The target is a glutaredoxin domain-containing protein from the bacterial division WOR-3, and the sequence here may be just one domain of it. The site in question brings together a helix, a strand and neighboring loops, and the binder is a nanobody. All structures and effects on binding described here come from computer prediction, not laboratory experiment.

Target sequence: MTAEKVALVFQIFAKENCPTCRKAQDVLSRLGVPAQVRYVDGPRATPENVAALAWHDWVDKMPLVLVTEETGANGPAGQTEKVIQRWDGSSIADRWFTVVRDWVSTHEVPGSDSPPPASA

Starting nanobody: EVQLVESGGGLVQPGGSLRLSCAASGRTVSILREGWFRQAPGKGRELVASINLRSNREYYPDSVEGRFTISRDNAKRMVYLQMNSLRAEDTAVYYCAAKALISRDEKKDYWGQGTQVTVSS

Structure prediction before any mutation:
């Protein structure tokens, strides 16, 4: 029977002069994973992005990459955004392509076409 | 489950002050962040103050910096928003919010029902 599916959304909070931030964007692009890039400094920053980063988690090393679950709750008190996965700049530098590929293969991510993990 | 209830809203003249309170009740869960949002008619919800409970770092957008202050009384499970030098553009429904750690990697936001603040002469 049909179960209600919630959309998983990747968000990247990024700085302008940030090689790890560009690497994160490149990894997601190569995996075919759509992501919202949210700049918090430089000409593309917005107050909304800075506020959103401040509400989630402040990190010592950018970027902050979140996977959130959007649910259909209505009304001001009922809206819920659930964070189900998180990475930051300290965890992205090395085998992150493989980490994300494996994670995406076990979840339903819009636009993803990643193959199953090689070691599974 | 956590319940949040705001109080202290009302009608105030420009230049005036109000102090909002947020009482938390229900299950004791690990709270990571507490904050205040507001929403004016026809506009999106805007964060106006938050505090990280581990670092005690506070955040305020430019629109309220220097005028609004968040504070806590942990023993009473209370969060406050002191609003000074109020302007007509501060008119909105104000919501208390808390970000909780539900499990190892799972976080959830809790919201109150809101309290109306109206700044008008």
């Amino acid at each position: 029977m049909t179960a209600e599916k919630v959309a998983l959304v990747f968000q990247i909070f990024a700085k302008e002069n940030c090689p790890t931030c560009r690497k994160a964007q490149d990894v997601l692009s190569r995996l075919g994973v759509p992501a919202q890039v949210r700049y918090v400094d430089g000409p593309r920053a917005t107050p909304e992005n800075v506020a959103a980063l401040a509400w989630h988690d402040w990190v010592d090393k950018m970027p902050l990459v979140l996977v959130t679950e959007e649910t259909g709750a209505n009304g001001p008190a009922g809206q819920t955004e659930k964070v189900i996965q998180r990475w930051d700049g300290s965890s992205i530098a090395d085998r992150w392509f493989t980490v994300v590929r494996d994670w995406v293969s076990t979840h339903e991510v819009p636009g993803s076409d990643s193959p199953p993990p090689a070691s599974a | 489950e956590v319940q949040l209830v705001e109080s202290g809203g009302g009608l105030v003249q420009p230049g005036g002050s109000l102090r909002l309170s947020c009482a938390a009740s229900g299950r004791t869960v690990s709270i990571l962040r507490e904050g205040w949002f507001r929403q004016a008619p026809g506009k999106g919800r805007e964060l106006v103050a938050s505090i990280n409970l581990r670092s005690n770092r506070e955040y305020y957008p430019d629109s309220v910096e220097g005028r609004f202050t968040i504070s806590r009384d942990n023993a009473k499970r209370m969060v406050y928003l002191q609003m000074n030098s109020l302007r007509a553009e501060d008119t909105a429904v104000y919501y208390c919010a808390a970000k909780a750690l539900i499990s190892r990697d799972e976080k959830k936001d809790y919201w109150g029902q809101g309290t109306q603040v109206t700044v008008s002469s």

Residues are numbered sequentially along each chain, without an antibody numbering scheme. At the outset, the nanobody's framework and binding loops (CDRs) meet the target's helix from Val50 to His56, while CDR3 reaches toward the target's Asp57 and Lys82. Each variant is made from, and compared with, the best design so far, called the incumbent.

When the swap of Lys107 to Ser in CDR3 is modeled, the complex is stabilized. The lysine forms a salt bridge with the target's Asp57 but also lies near the like-charged Arg86. Serine gives up both and makes a backbone-to-backbone hydrogen bond with the target's Val83. Elsewhere, the binder's Lys99 gains a hydrogen bond to the target's His56, while its Glu106 loses a salt bridge to Lys82. Strand pairing and relief from repulsion seem to outweigh the losses, and this variant becomes the incumbent.

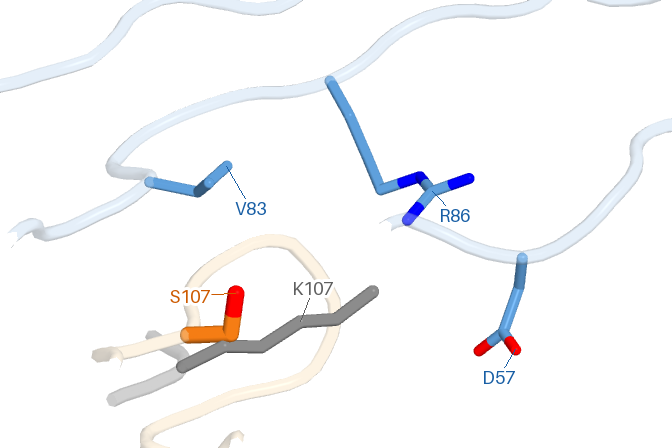
Lys107 to Ser near the target's Asp57, Val83 and Arg86, with the old side chain gray, the new one orange and target residues blue. These views use one predicted model apiece and draw its polar contacts as dashes; the text counts only contacts that most of the models share.

Changing Asp105 to Thr, also in CDR3, moves predicted binding essentially nowhere. Threonine still rests against the target's Gln85 but lacks the aspartate's backbone hydrogen bond to it. The binder's Glu106 regains its salt bridge, so gains and losses may cancel. The incumbent stays.

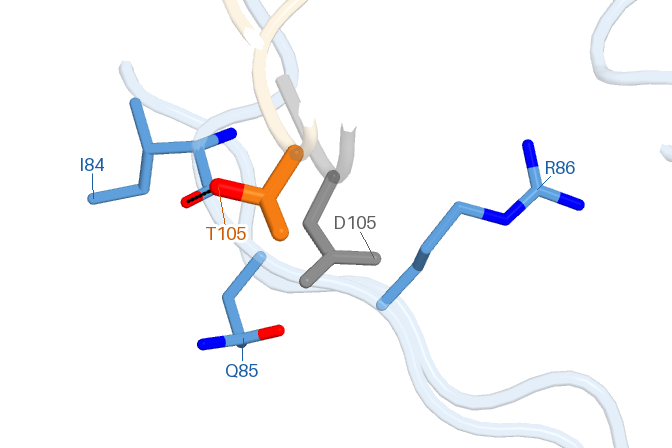
Asp105 to Thr beside the target's Ile84, Gln85 and Arg86.

With Gly35 to Glu in CDR1, predicted binding weakens sharply. The glycine only grazes the target's Trp55, and the variant has no reliable docked arrangement. Having no side chain, glycine probably leaves room for the indole ring, which a charged glutamate would crowd.

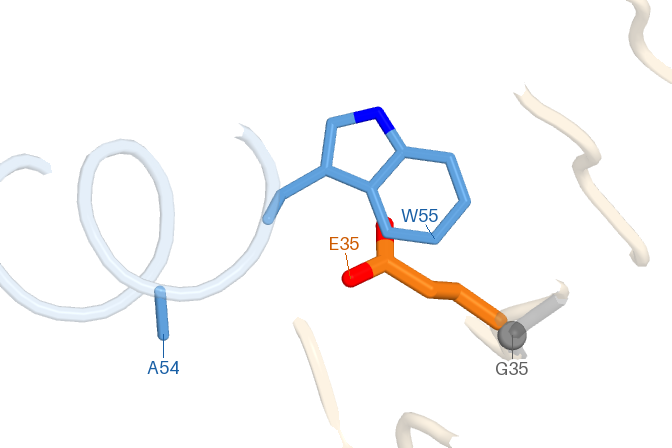
Gly35 to Glu, laid onto the incumbent's pose, with the target's Ala54 and Trp55.

The Asp109 to Ser variant's engagement with the target likely remains steady. At this CDR3 position, both residues hydrogen-bond to and lie against the target's Trp55, and both pair with the backbone of its Glu81. Serine removes a repulsion from Glu81 without net benefit, which suggests that charge matters little here. The swap is not kept.

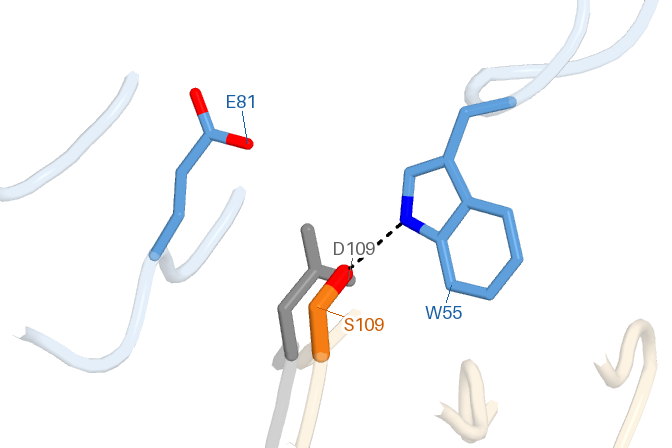
Asp109 to Ser with the target's Trp55 and Glu81.

Adding Arg33 to Asp and Gly35 to Arg, both in CDR1, should make binding much weaker. Arg33 lies against the target's Trp55 and forms a salt bridge with Asp57, whereas the variant cannot be placed with confidence. An aspartate could repel Asp57, and an arginine at 35 could crowd Trp55, so either swap may be responsible.

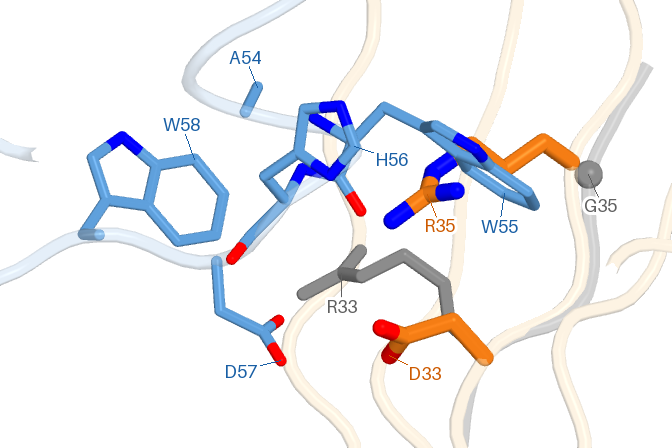
Arg33 to Asp and Gly35 to Arg, laid onto the incumbent's pose, with target residues Ala54 through Trp58.

If the binder takes on Asn52 to Tyr and Tyr59 to Leu in CDR2, plus Ile102 to Trp in CDR3, the complex is expected to form far less readily. In the incumbent, Asn52 hydrogen-bonds to the target's Asp57, Tyr59 covers Ala54, and Ile102 brushes Lys82. No dependable pose emerges, and the three swaps cannot be judged separately.

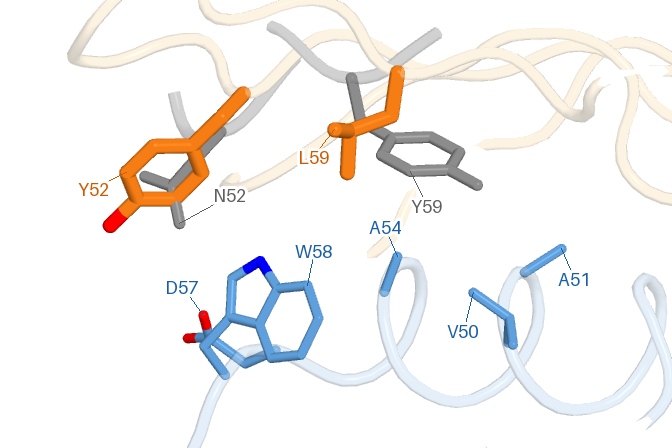
Tyr59 to Leu and Asn52 to Tyr with the target's Val50, Ala51, Ala54, Asp57 and Trp58.

Modeling Glu106 to Trp in CDR3 destabilizes the complex. Both side chains lean on the target's Ile84, so the large ring finds no new steady partner, and the framework's Trp111 loses touch with the target's Pro76. A hydrophobic neighbor is apparently not enough to reward extra bulk.

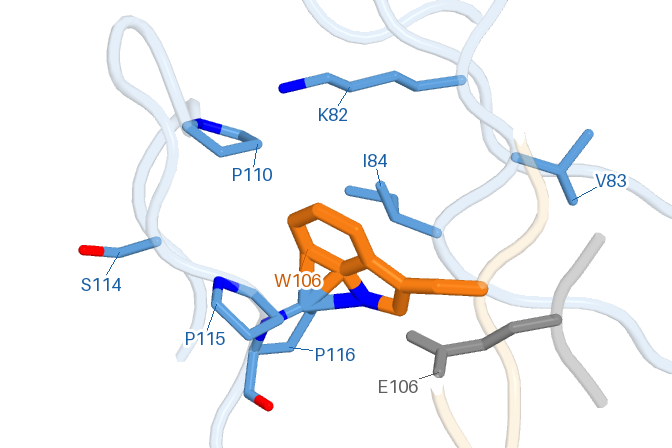
Glu106 to Trp with the target's Lys82, Val83, Ile84 and nearby C-terminal residues.

Glu106 to Asp pushes predicted binding downward. The shorter acid retains the contact with the target's Ile84, and the contacts do not explain the decline. Glutamate, preferred over both replacements, stays.

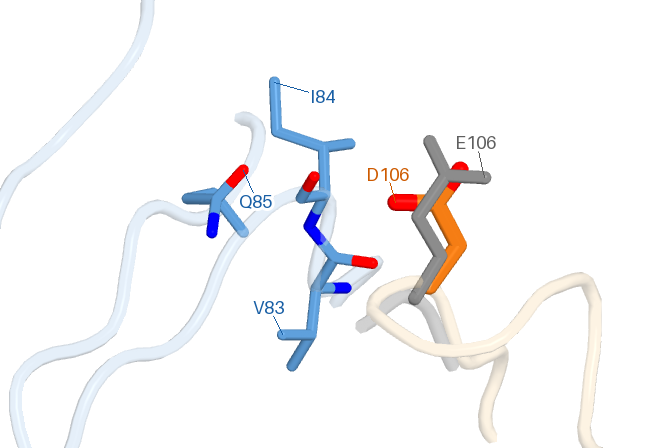
Glu106 to Asp beside the target's Val83, Ile84 and Gln85.

With Asp109 to Val, computed binding falls steeply. No convincing pose remains to compare with the aspartate's contacts to the target's Trp55 and Glu81. Serine is tolerated here and valine is not, plausibly because valine has no side-chain oxygen to accept a hydrogen bond from the indole NH.

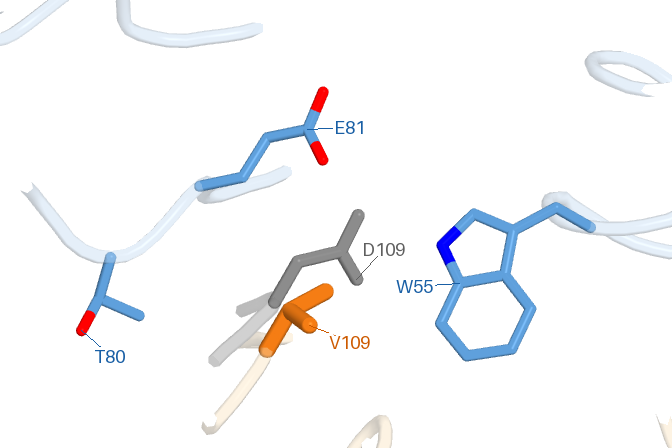
Asp109 to Val with the target's Trp55, Thr80 and Glu81.

A variant combining Glu58 to Thr in CDR2 with Lys108 to Asp in CDR3 likely engages the target more strongly. Position 58 has no steady target contact before or after, and position 108 sits against the target's Lys82 in both designs. An acid should suit that neighbor better than another lysine does, although no salt bridge appears and neither swap is tested alone. Both pass into the new incumbent.

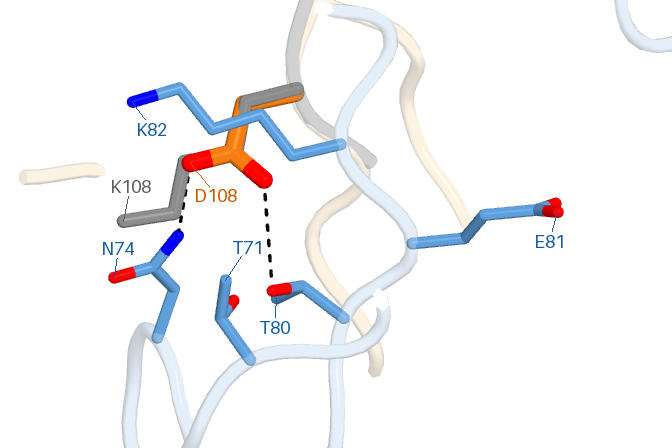
Lys108 to Asp with the target's Thr71, Asn74, Thr80, Glu81 and Lys82.

Introducing Tyr59 to His, Asp108 to Asn and Asp109 to Glu together should make binding weaker. Histidine keeps the contact with the target's Ala54 but loses Ala51, and asparagine scarcely reaches Lys82. Glutamate preserves both the hydrogen bond to Trp55 and the unfavorable closeness to Glu81. The binder's Ser50 also slips off the target's Trp55, so several small losses may add up.

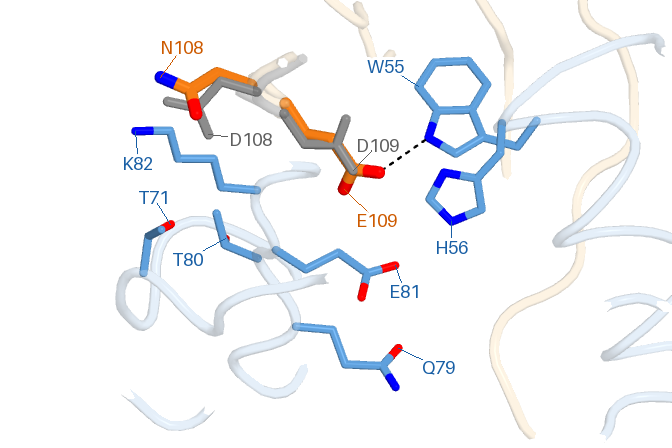
Asp109 to Glu and Asp108 to Asn with the target's Trp55, His56 and Gln79 through Lys82.

If the binder undergoes Ala97 to Phe at the base of CDR3, the complex is predicted to form much less readily. Alanine's methyl group lies directly against the target's Trp55, and with phenylalanine the docking becomes uncertain. The new ring probably takes space that the indole needs.

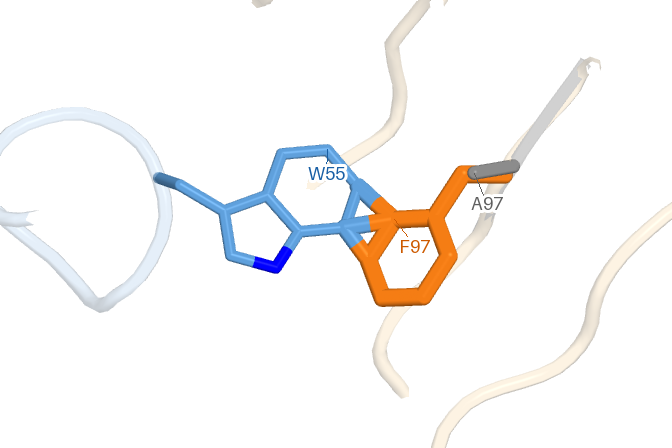
Ala97 to Phe with the target's Trp55.

When Tyr59 to Val, Arg104 to Trp and Asp109 to Asn are modeled together, the complex is severely destabilized. The swaps replace the ring covering the target's Ala51 and Ala54, a CDR3 residue that skims Arg86, and a hydrogen-bond partner of Trp55. With no trustworthy pose, the cause cannot be assigned to any one of them.

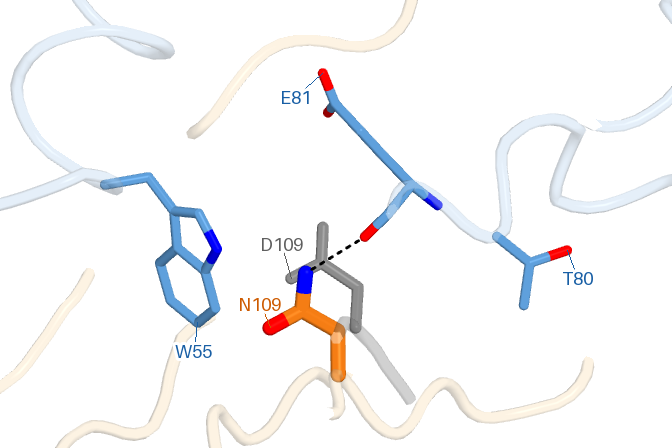
Asp109 to Asn with the target's Trp55, Thr80 and Glu81.

Pairing Asp108 to Trp with Asp109 to His drives predicted binding far downward. The binder shifts on the target, with the tryptophan touching Thr80 as well as Lys82. Histidine meets the target's Glu81 through backbone pairing and packing, but the hydrogen bond and packing with Trp55 are gone. The new contacts seem a poor exchange for that hold.

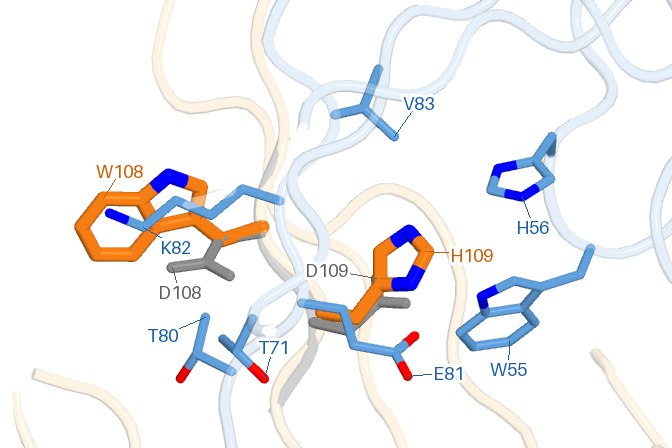
Asp109 to His and Asp108 to Trp with the target's Trp55, His56 and Thr80 through Val83.

With Glu34 to Lys and Gly35 to Phe in CDR1, along with Asp108 to Asn, binding is expected to weaken greatly. The original CDR1 residues lightly touch the target's Trp55, Asp108 adjoins Lys82, and the variant finds no credible pose. Crowding at 35 would fit the earlier results, though the other swaps may contribute.

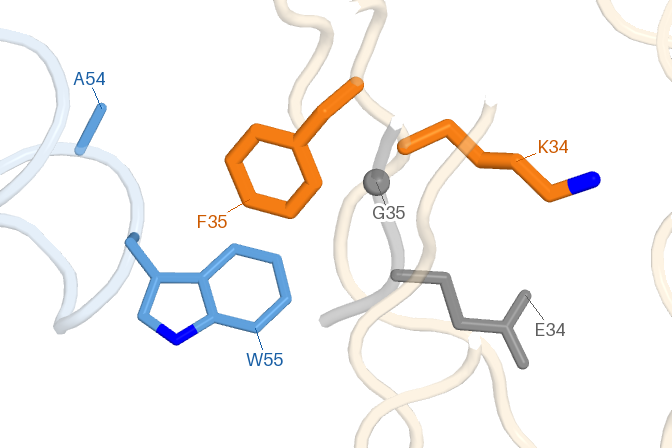
Gly35 to Phe and Glu34 to Lys with the target's Ala54 and Trp55.

The Tyr59 to Ser variant's engagement likely fades markedly. Tyrosine spreads over the target's Ala51 and Ala54, whereas serine makes no lasting contact. This lone swap suggests that the flat helix face needs a broad side chain, in keeping with the grouped variants carrying Leu, His or Val here.

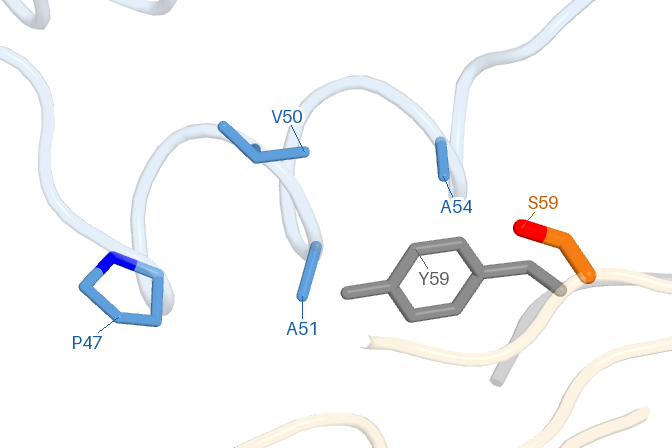
Tyr59 to Ser with the target's Pro47, Val50, Ala51 and Ala54.

Adding Asp109 to Thr should make binding tighter. Threonine keeps the hydrogen bond and packing with the target's Trp55, sheds the repulsion from Glu81, and adds contact with Thr80. The framework's Phe37 and Arg45 also gain contacts along the target's loop from Gly75 to Thr80, though its Leu47 leaves Ala51. Threonine apparently unites the hydroxyl that valine lacks with a methyl group that serine lacks. This variant becomes the incumbent.

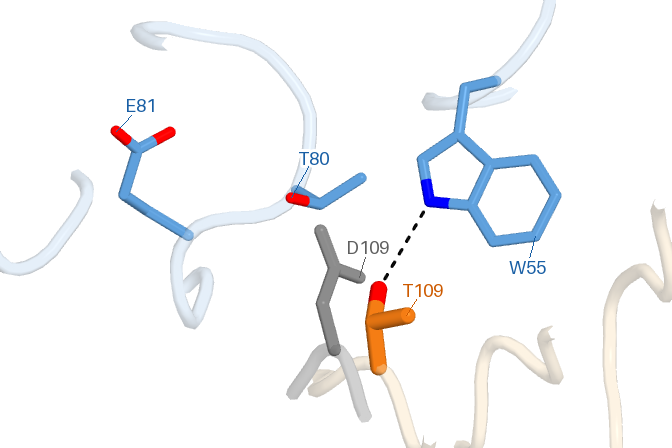
Asp109 to Thr with the target's Trp55, Thr80 and Glu81.

If CDR3 receives Leu101 to Arg, Ile102 to Leu and Asp105 to Thr, the complex is predicted to form more readily. Position 101 still has no steady target contact, and Leu102 just reaches the target's Lys82. Thr105 stays against Gln85 but trades the aspartate's hydrogen bonds to it for one to the backbone of Ile84. That swap was neutral alone in an earlier background, and the contacts do not clearly explain the gain. All three are kept.

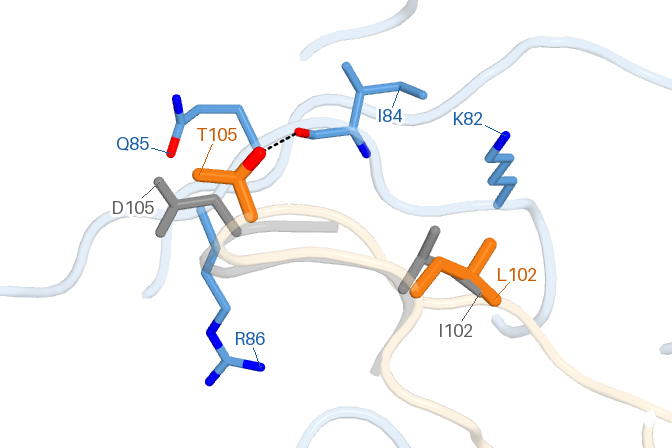
Asp105 to Thr and Ile102 to Leu with the target's Lys82, Ile84, Gln85 and Arg86.

This incumbent is the best design overall, with a confidently modeled interface and far better predicted binding than the start. It carries Glu58 to Thr, Leu101 to Arg, Ile102 to Leu, Asp105 to Thr, Lys107 to Ser, Lys108 to Asp and Asp109 to Thr.

Final nanobody: EVQLVESGGGLVQPGGSLRLSCAASGRTVSILREGWFRQAPGKGRELVASINLRSNRTYYPDSVEGRFTISRDNAKRMVYLQMNSLRAEDTAVYYCAAKARLSRTESDTYWGQGTQVTVSS

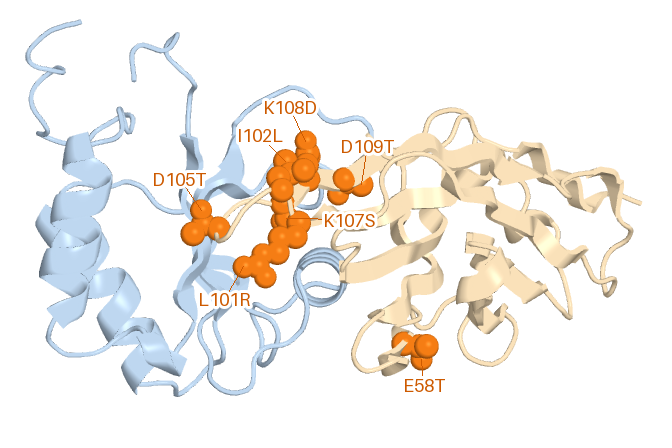
The whole final complex, with the target pale blue, the binder pale orange and side chains that differ from the start as orange spheres.

The predictions favor a binder built around the target's Trp55. The binder's Arg33, Phe37, Leu47, Ser50, Ala97 and Lys99 surround the ring, while position 109 does best with threonine, which offers both a hydrogen bond and compact packing. The target's Asp57 is met by positive charges at 33 and 99 and by Asn52, although none of these is tested alone. The helix face at Ala51 and Ala54 favors a broad aromatic, Tyr59. Along the target's strand, the preferred arrangement has a small serine at 107 with its backbone paired to Val83, glutamate at 106 against Ile84 and, less certainly, an acid at 108 beside Lys82.

The models disfavor enlarging the binder's Gly35 or Ala97, shrinking Tyr59, exchanging Glu106 for Trp or Asp, and placing a side chain at 109 that cannot hydrogen-bond to the target's Trp55.